Scientist: A valine on one of the target's helices faces a cluster of binder side chains. The target is a bacterial VOC domain-containing protein, and the binder is a nanobody.

Target sequence: MEASLSFVHHLGVFASDFEASERFYTAALEPLGISAGYRADGVAEYWHPKRDTPSLSLERAEKVTAATRGMHIAFTAGSRDAVDAFHVAAVAAGGTSRHAPRSWSEYRAYCSFVSDPDGNNIEAVHKEIP

Starting nanobody: QVKLQESGGGLVQPGESLTLSCAVSVRLDDFALVGWYRQAPGKQREMVASIILDKFTYYLDSVKGRFTVSRDNTKNTVKLQMNSLKPEDTAIYYCNAYKLDDGTAYEYWGQGTQVTVSS

In silico complex, binder last:
């Protein structure tokens, strides 16, 4: 497998209810090959097991008003199956469906969208090239 | 209709093992997710272990390495092998399944089975 540097080194997300968001991201990201590599009280960090970056840092917000809101993040999925699994796992773990998995011809991609516990828009995207 | 029936709960000593079983009244192939949740007294219900699209697995961090979820599509059963049980694992365990049908998720729950690990 050929590794490449990502444009993004890491992302920080602040949660109003850390435990709820930890359950959500841990479950939702698993089908995408992303798992927690570090955990502590009020902190979890997720990455692909064989790469140090990019990573997602989830942290407890100091106050509800300091929680991350209005964020949209699309995670790369390796297949349509991974997009489907992401959506089911995310909803089962406390997320809310925004758009069920389907093709988006304008993007030439297979995508689904779920709100995290703070209402951020979390997408899994599988890019499809004819 | 879809029916999920748990069995195998009980009272055990710390360090012992239990196997939970969930009989499902329809083909397991119909479900995008099957697995187990638990709820301890005074706590929120939490996902313990799930099989997603018969391909991906999820485990709650505190049970990784001790619990194993599996499914038998021939017998339409989902199992949870629980090893090295701790008092903190005491809870009602619920079998759960999700069906994804034309973009809509439908969830199904069993009635629960009590697991008690003495302290």
């Amino acid at each position: 497998m050929e590794a490449s540097l990502s444009f993004v080194h890491h992302l920080g997300v602040f949660a109003s209810d850390f435990e709820a968001s930890e359950r959500f991201y841990t479950a939702a990201l698993e089908p995408l090959g992303i798992s927690a590599g570090y955990r502590a009280d009020g902190v979890a960090e997720y990455w692909h097991p064989k790469r140090d970056t990019p990573s997602l840092s989830l942290e407890r917000a100091e106050k509800v008003t300091a929680a991350t809101r209005g964020m949209h993040i699309a995670f790369t999925a390796g297949s349509r199956d991974a997009v489907d699994a992401f959506h089911v796992a995310a909803v089962a773990a406390g997320g809310t469906s925004r758009h069920a998995p389907r093709s988006w011809s304008e993007y030439r991609a297979y995508c689904s969208f779920v709100s995290d516990p703070d209402g951020n828009n979390i997408e899994a995207v599988h890019k499809e090239i004819p | 209709q879809v029916k999920l029936q748990e069995s195998g709960g009980g009272l055990v000593q710390p360090g012992e093992s239990l196997t939970l079983s969930c009989a499902v009244s329809v083909r397991l192939d119909d479900f995008a997710l099957v697995g187990w949740y638990r709820q301890a007294p005074g706590k929120q219900r939490e996902m313990v272990a799930s099989i997603i699209l018969d391909k991906f697995t999820y485990y709650l961090d505190s049970v990784k390495g001790r619990f194993t979820v599996s499914r038998d599509n021939t017998k339409n059963t989902v199992k949870l092998q629980m090893n090295s049980l701790k008092p903190e694992d005491t809870a009602i365990y619920y079998c759960n399944a999700y069906k994804l049908d034309d973009g809509t998720a439908y969830e199904y729950w069993g009635q629960g089975t009590q697991v008690t690990v003495s302290s």

How do they meet?

Colleague: That valine is the target's Val88, and the binder's Ala32, Leu33 and Leu100 lie against it. CDR2 reaches from around the target's Ala85 to a second helix carrying Thr26, Ala27 and Pro31, while the framework adds polar contacts. Numbering runs sequentially along each chain, without an antibody scheme. Every structure and outcome here is a computed view of the interface, with no laboratory measurement behind it.

Scientist: Is L53W, in CDR2, good or bad for binding?

Colleague: Bad, by a wide margin in the prediction. The binder's Leu53 rests on the target's Asp84 and Ala85, whereas the tryptophan variant has no reliable placement. The large indole probably cannot fit against that stretch of helix. The starting design remains the incumbent, our best so far.

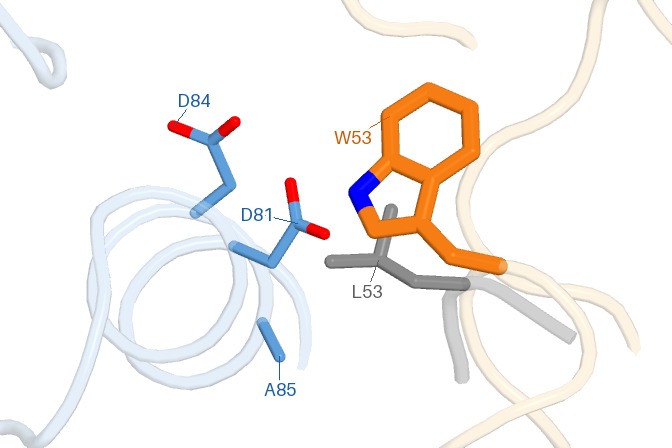
L53W beside the target's Asp81, Asp84 and Ala85, with the old side chain gray, the new one orange and target residues blue. In every panel, a dashed line is a polar contact in that particular model; only those that persist from model to model count as bonds in the text.

Scientist: Hypothetically, would L33D in CDR1 make binding worse or better?

Colleague: Much worse, as modelled. Leu33 gives the target's Val88 a hydrophobic partner, and with aspartate the binder has no convincing pose. A short, charged side chain would pay to shed its water and get little back from a valine.

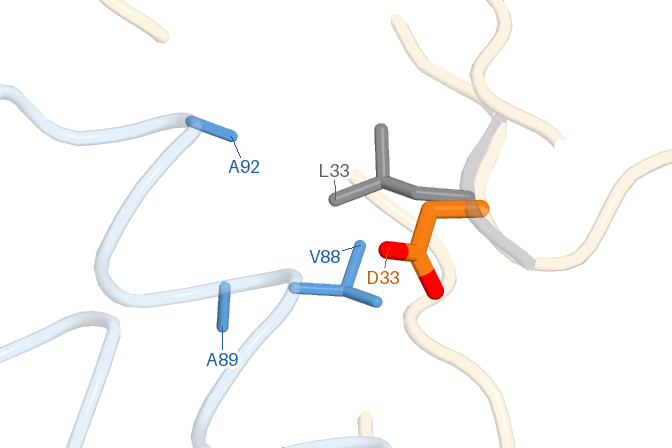
L33D laid onto the earlier design's pose, near the target's Val88, Ala89 and Ala92.

Scientist: In what direction, if any, would L53H move binding?

Colleague: Sharply downward, the prediction says. Leucine's fit against the target's Asp84 and Ala85 gives way to an uncertain arrangement. Histidine is smaller than tryptophan, so size may be only part of the trouble. Both are flat rings, which this spot may not accommodate.

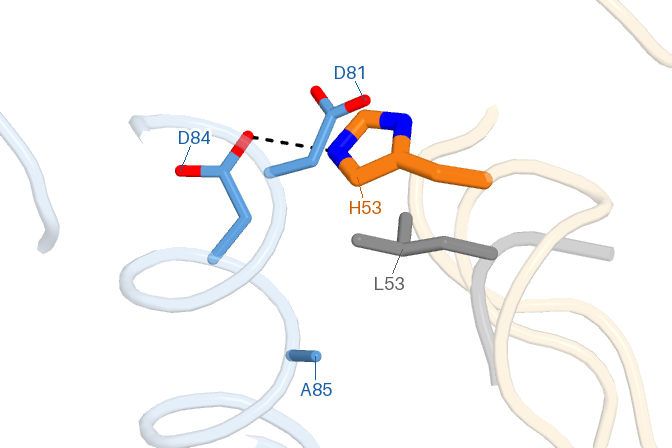
L53H near the target's Asp81, Asp84 and Ala85.

Scientist: Is the Y58R variant, in CDR2, a weaker or stronger partner?

Colleague: Apparently neither, going by the prediction. Tyr58 lies on the target's Thr26 and Ala27. Arginine keeps Ala27 and reaches Glu30, forming a salt bridge. Elsewhere, the binder's Tyr37 loses its hydrogen bond to the backbone of the target's Ala92, Met47 leaves that alanine, and Asp61 loses its salt bridge to the target's Arg39. Gains and losses seem to cancel, and the incumbent stays.

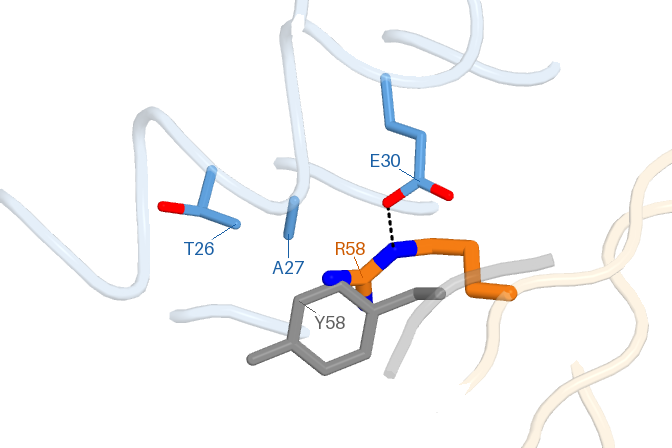
Y58R with the target's Thr26, Ala27 and Glu30.

Scientist: If G103L in CDR3 were the only difference from the incumbent, would binding remain the same?

Colleague: Yes, it is expected to stay about the same. Gly103 just grazes the target's Ala100, and leucine only brushes Ser97, His99 and Ala100, probably burying too little surface to matter. A salt bridge also appears between the binder's Lys64 and the target's Glu30, without a clear benefit. Glycine stays.

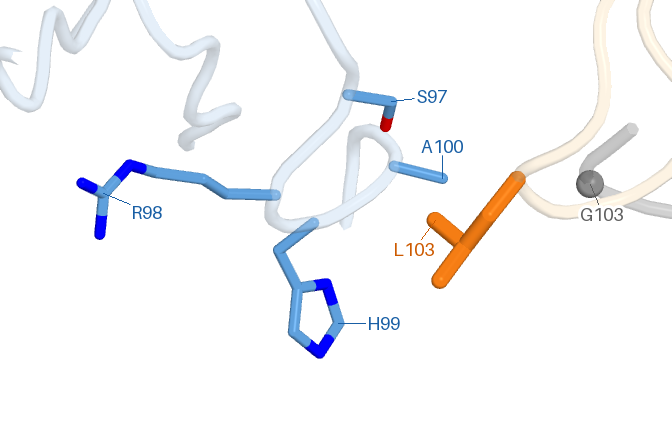
G103L near the target's Ser97, Arg98, His99 and Ala100, with the old binder laid onto the new pose.

Scientist: What is the net effect on binding of L33F?

Colleague: A large predicted loss. Leucine sits against the target's Val88, but the phenylalanine variant cannot be placed with confidence. Hydrophobic character alone is evidently not enough, and the rigid ring may be the wrong shape for the space.

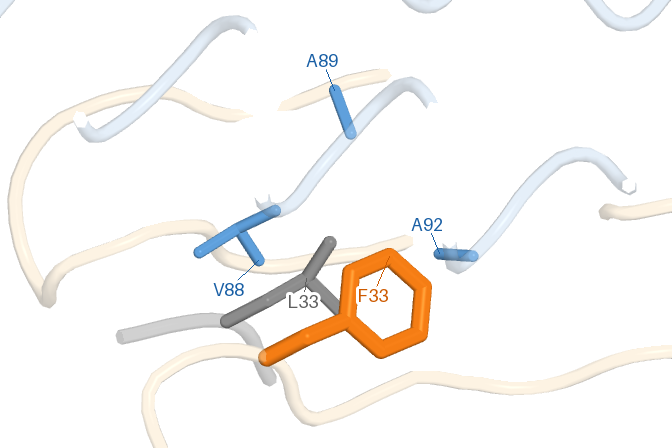
L33F near the target's Val88, Ala89 and Ala92.

Scientist: And is L33E good or bad for binding?

Colleague: Very bad, as computed. Again, a defined contact with the target's Val88 gives way to no dependable pose. Glutamate reaches farther than aspartate, but it still brings a carboxylate to a nonpolar surface, which plausibly explains their shared result.

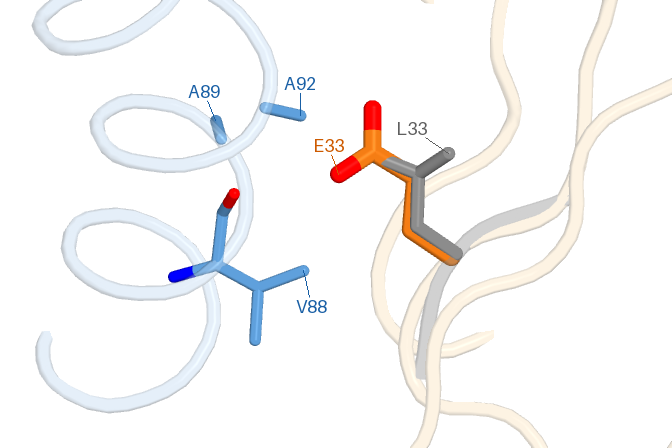
L33E laid onto the earlier design's pose, beside the target's Val88, Ala89 and Ala92.

Scientist: Would I52W, in CDR2, leave the binder worse or better at binding?

Colleague: Far worse, according to the prediction. Ile52 nestles against the target's Ala85, and with tryptophan the docking becomes uncertain. Alanine's small side chain lets a partner come close to the helix, so extra bulk there could push the surfaces apart.

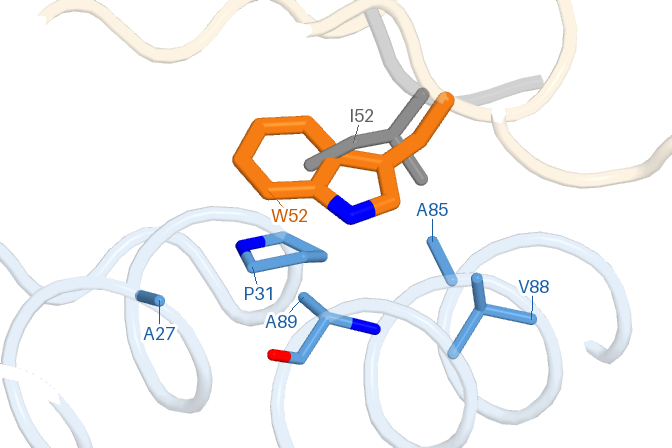
I52W among the target's Ala27, Pro31, Ala85, Val88 and Ala89.

Scientist: Which way, if any, would A32L in CDR1 move binding?

Colleague: Steeply downward, as modelled. Ala32 meets the target's Val88 with just a methyl group, and the leucine variant finds no trustworthy pose. There may be little spare room at that contact.

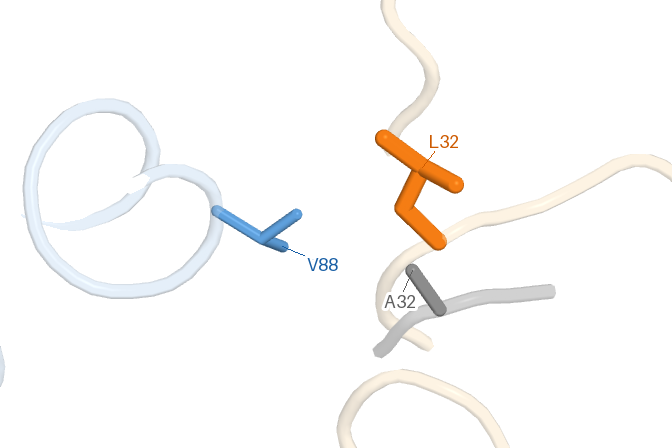
A32L beside the target's Val88.

Scientist: Does L53I make a weaker or stronger partner?

Colleague: Stronger, it appears from the prediction. Isoleucine lies on the target's Asp84 and Ala85 just as leucine does, so the contacts don't explain the gain. It has the same size but branches nearer the backbone, which might suit the local fit or steady the loop. L53I is carried forward into the new incumbent.

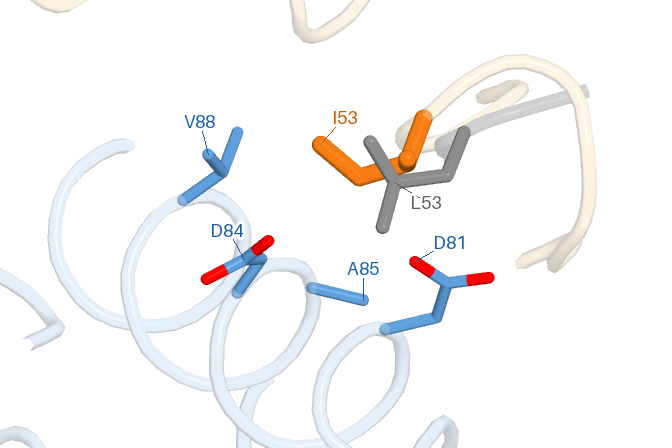
L53I with the target's Asp81, Asp84, Ala85 and Val88.

Scientist: With G103Q as the only change to that incumbent, would binding remain the same?

Colleague: Yes, predicted binding hardly moves. Glycine skims the target's His87, Ser97 and Ala100, while glutamine skims Ser97, Arg98, His99 and Ala100. Neither a polar nor a greasy replacement engages firmly, which suggests this position is at the fringe of the interface. Glycine is kept.

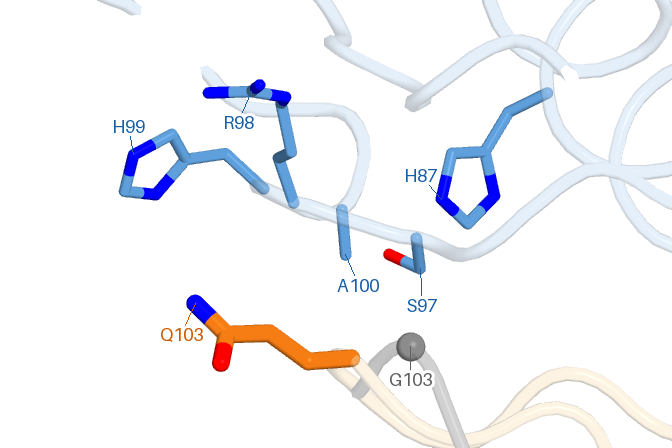
G103Q near the target's His87, Ser97, Arg98, His99 and Ala100.

Scientist: What is the net effect when the incumbent takes Y98F, in CDR3?

Colleague: A net gain in predicted binding. The binder's Tyr98 rests on the target's Ala92, while phenylalanine covers Val88 and Val91 as well. Removing the hydroxyl probably lets the ring settle into this nonpolar patch. The binder's Lys64 also pairs with the target's Glu30, although Met47 slips off the target's Ala93 and Ile53 off its Asp84. The incumbent now carries L53I/Y98F.

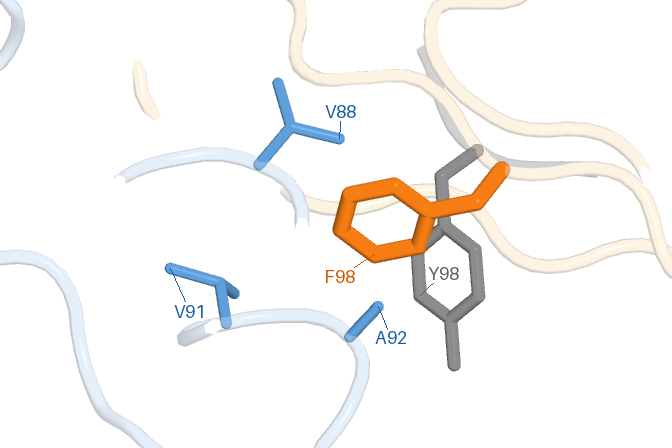
Y98F with the target's Val88, Val91 and Ala92.

Scientist: Is F56L, in CDR2, good or bad for binding?

Colleague: Bad, and the computed drop is large. Phe56 spans the target's Pro31 on one helix and Asp81, Ala82 and Ala85 on the other. With leucine, no credible pose emerges. The broad ring presumably bridges the helices in a way a smaller side chain cannot.

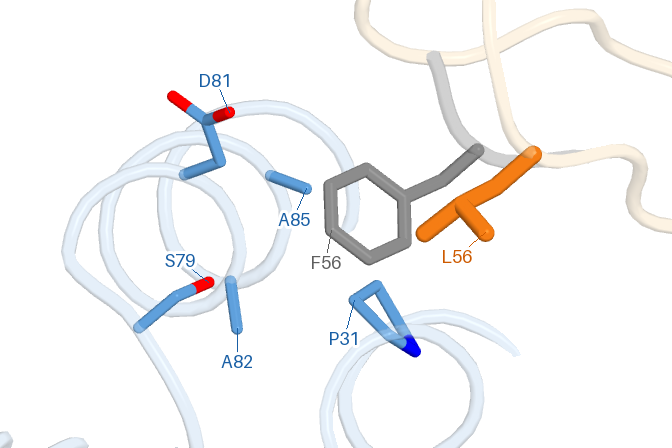
F56L near the target's Pro31, Ser79, Asp81, Ala82 and Ala85.

Scientist: Hypothetically, would binding be worse or better with L33V?

Colleague: It is predicted to be much worse. Valine still touches the target's Val88, as leucine does, but the binder's Ile52 loses its own contact with Val88, and Lys64 parts from the target's Glu30. The shorter side chain may fill the space poorly and let the binder shift. Taken with the acids and phenylalanine, this suggests position 33 needs both leucine's shape and its nonpolar character.

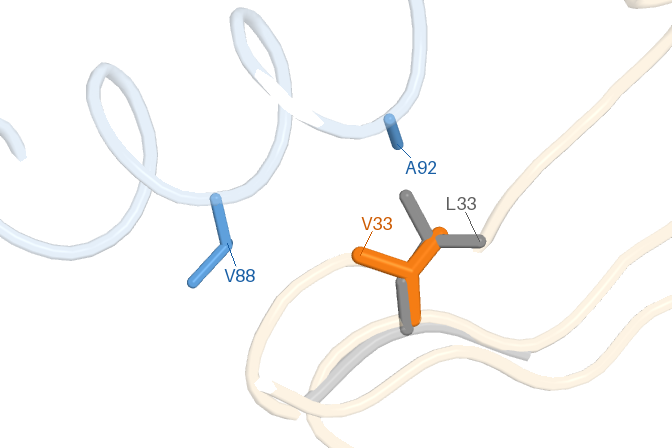
L33V beside the target's Val88 and Ala92.

Scientist: In what direction, if any, does L100F in CDR3 move binding?

Colleague: Downward, in the prediction. The binder's Leu100 lies on the target's Val88 and Val91. Phenylalanine keeps those and adds His87, but Lys64's salt bridge to the target's Glu30 disappears. The ring may nudge the binder out of its preferred seating, so touching more of the target need not help. Leucine stays.

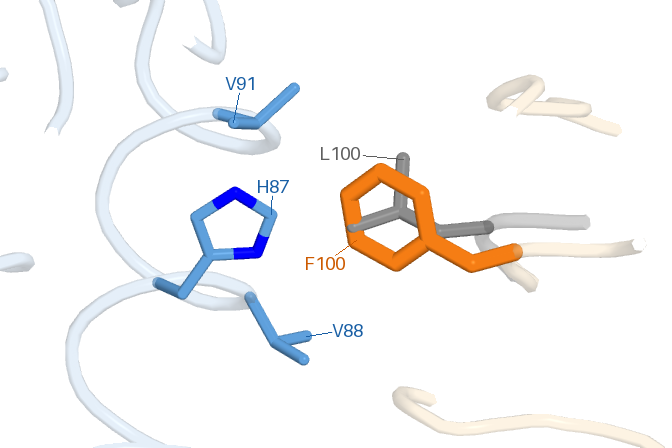
L100F with the target's His87, Val88 and Val91.

Scientist: Is the F98V variant a weaker or stronger partner?

Colleague: Far weaker, as modelled. The binder's Phe98 covers the target's Val88, Val91 and Ala92, whereas valine scarcely reaches Ala92. Ile53 also shifts from the target's Asp81 to Asp84, and Lys64 loses its bridge to the target's Glu30. Position 98 seems to need the reach of a ring, preferably one without a polar tip.

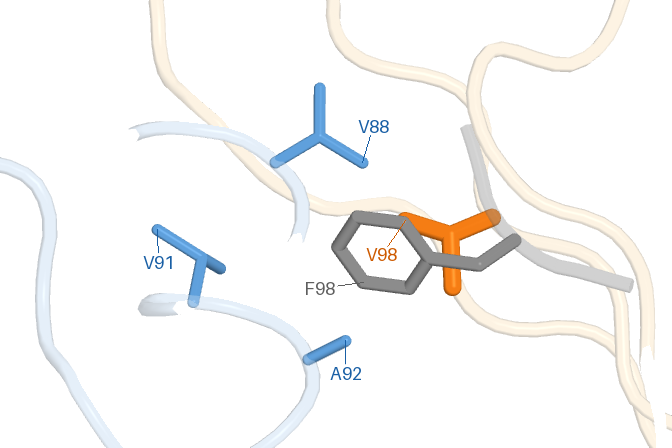
F98V near the target's Val88, Val91 and Ala92.

Scientist: If A32L were added to the present incumbent, would binding remain the same?

Colleague: No, it is expected to decrease. In this background leucine does sit against the target's Val88, as alanine does, but it gains no new partner, and Lys64's link to the target's Glu30 is lost. The setback is milder than on the starting design, though both results fit a space better suited to alanine.

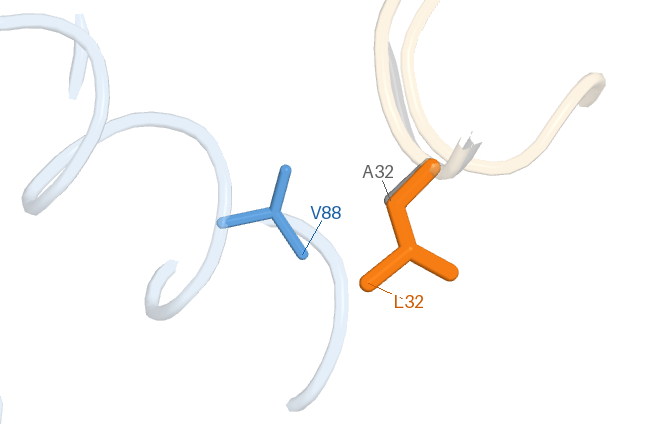
A32L in the L53I/Y98F background, beside the target's Val88.

Scientist: What net effect does F31L, in CDR1, have on binding?

Colleague: A large net loss is predicted, although neither side chain holds a steady contact with the target. The changes are elsewhere. The binder's Phe98 leaves the target's Val88, Lys64 leaves Glu30, Ile53 trades Asp81 for Asp84, and Met47 regains Ala93. Phe31 may support the binder's loops from within, but the contacts cannot establish that.

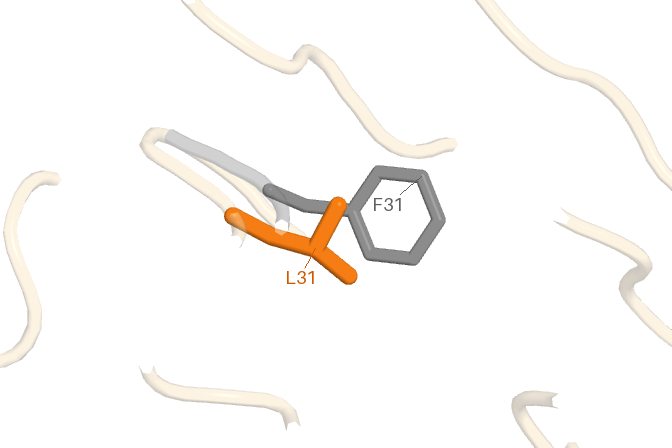
L31 replacing F31 in the F31L variant, with no target residue close enough to be drawn.

Scientist: Which design is best overall?

Colleague: The L53I/Y98F variant. Its predicted binding is far better than the starting design's, and its interface is modelled with confidence.

Final nanobody: QVKLQESGGGLVQPGESLTLSCAVSVRLDDFALVGWYRQAPGKQREMVASIIIDKFTYYLDSVKGRFTVSRDNTKNTVKLQMNSLKPEDTAIYYCNAFKLDDGTAYEYWGQGTQVTVSS

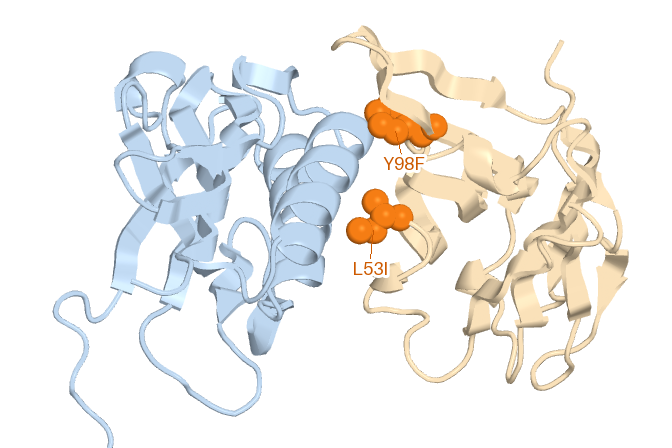
The whole final complex, with the target pale blue, the binder pale orange and the side chains that differ from the start as orange spheres.

Scientist: So what does this target want from a binder?

Colleague: The predictions favor closely fitted, nonpolar side chains along the helix bearing the target's Ala85, Val88, Val91 and Ala92. On the binder, that means a small alanine at 32, leucines at 33 and 100, and phenylalanine at 98. Isoleucines at 52 and 53 suit the surface around the target's Ala85, while the binder's Phe56 bridges to the target's Pro31. The binder's Phe31 is worth keeping despite its lack of steady contact.

Around that core, the binder's Lys55, Asp61 and Lys64 form modelled salt bridges with the target's Asp81, Arg39 and Glu30, respectively. The binder's Gln44 hydrogen-bonds to the target's Arg23, and Tyr37 to the backbone of the target's Ala92. None of these is mutated, so their individual worth is unknown. Binder position 58 tolerates arginine, and 103 tolerates leucine or glutamine, without a predicted gain.

The predictions argue against acids at binder position 33, against the rings tried at 33, 52, 53 and 100, against enlarging 32, and against shrinking 31, 33, 56 or 98. What they favor is small adjustments in shape and polarity that preserve the close fit.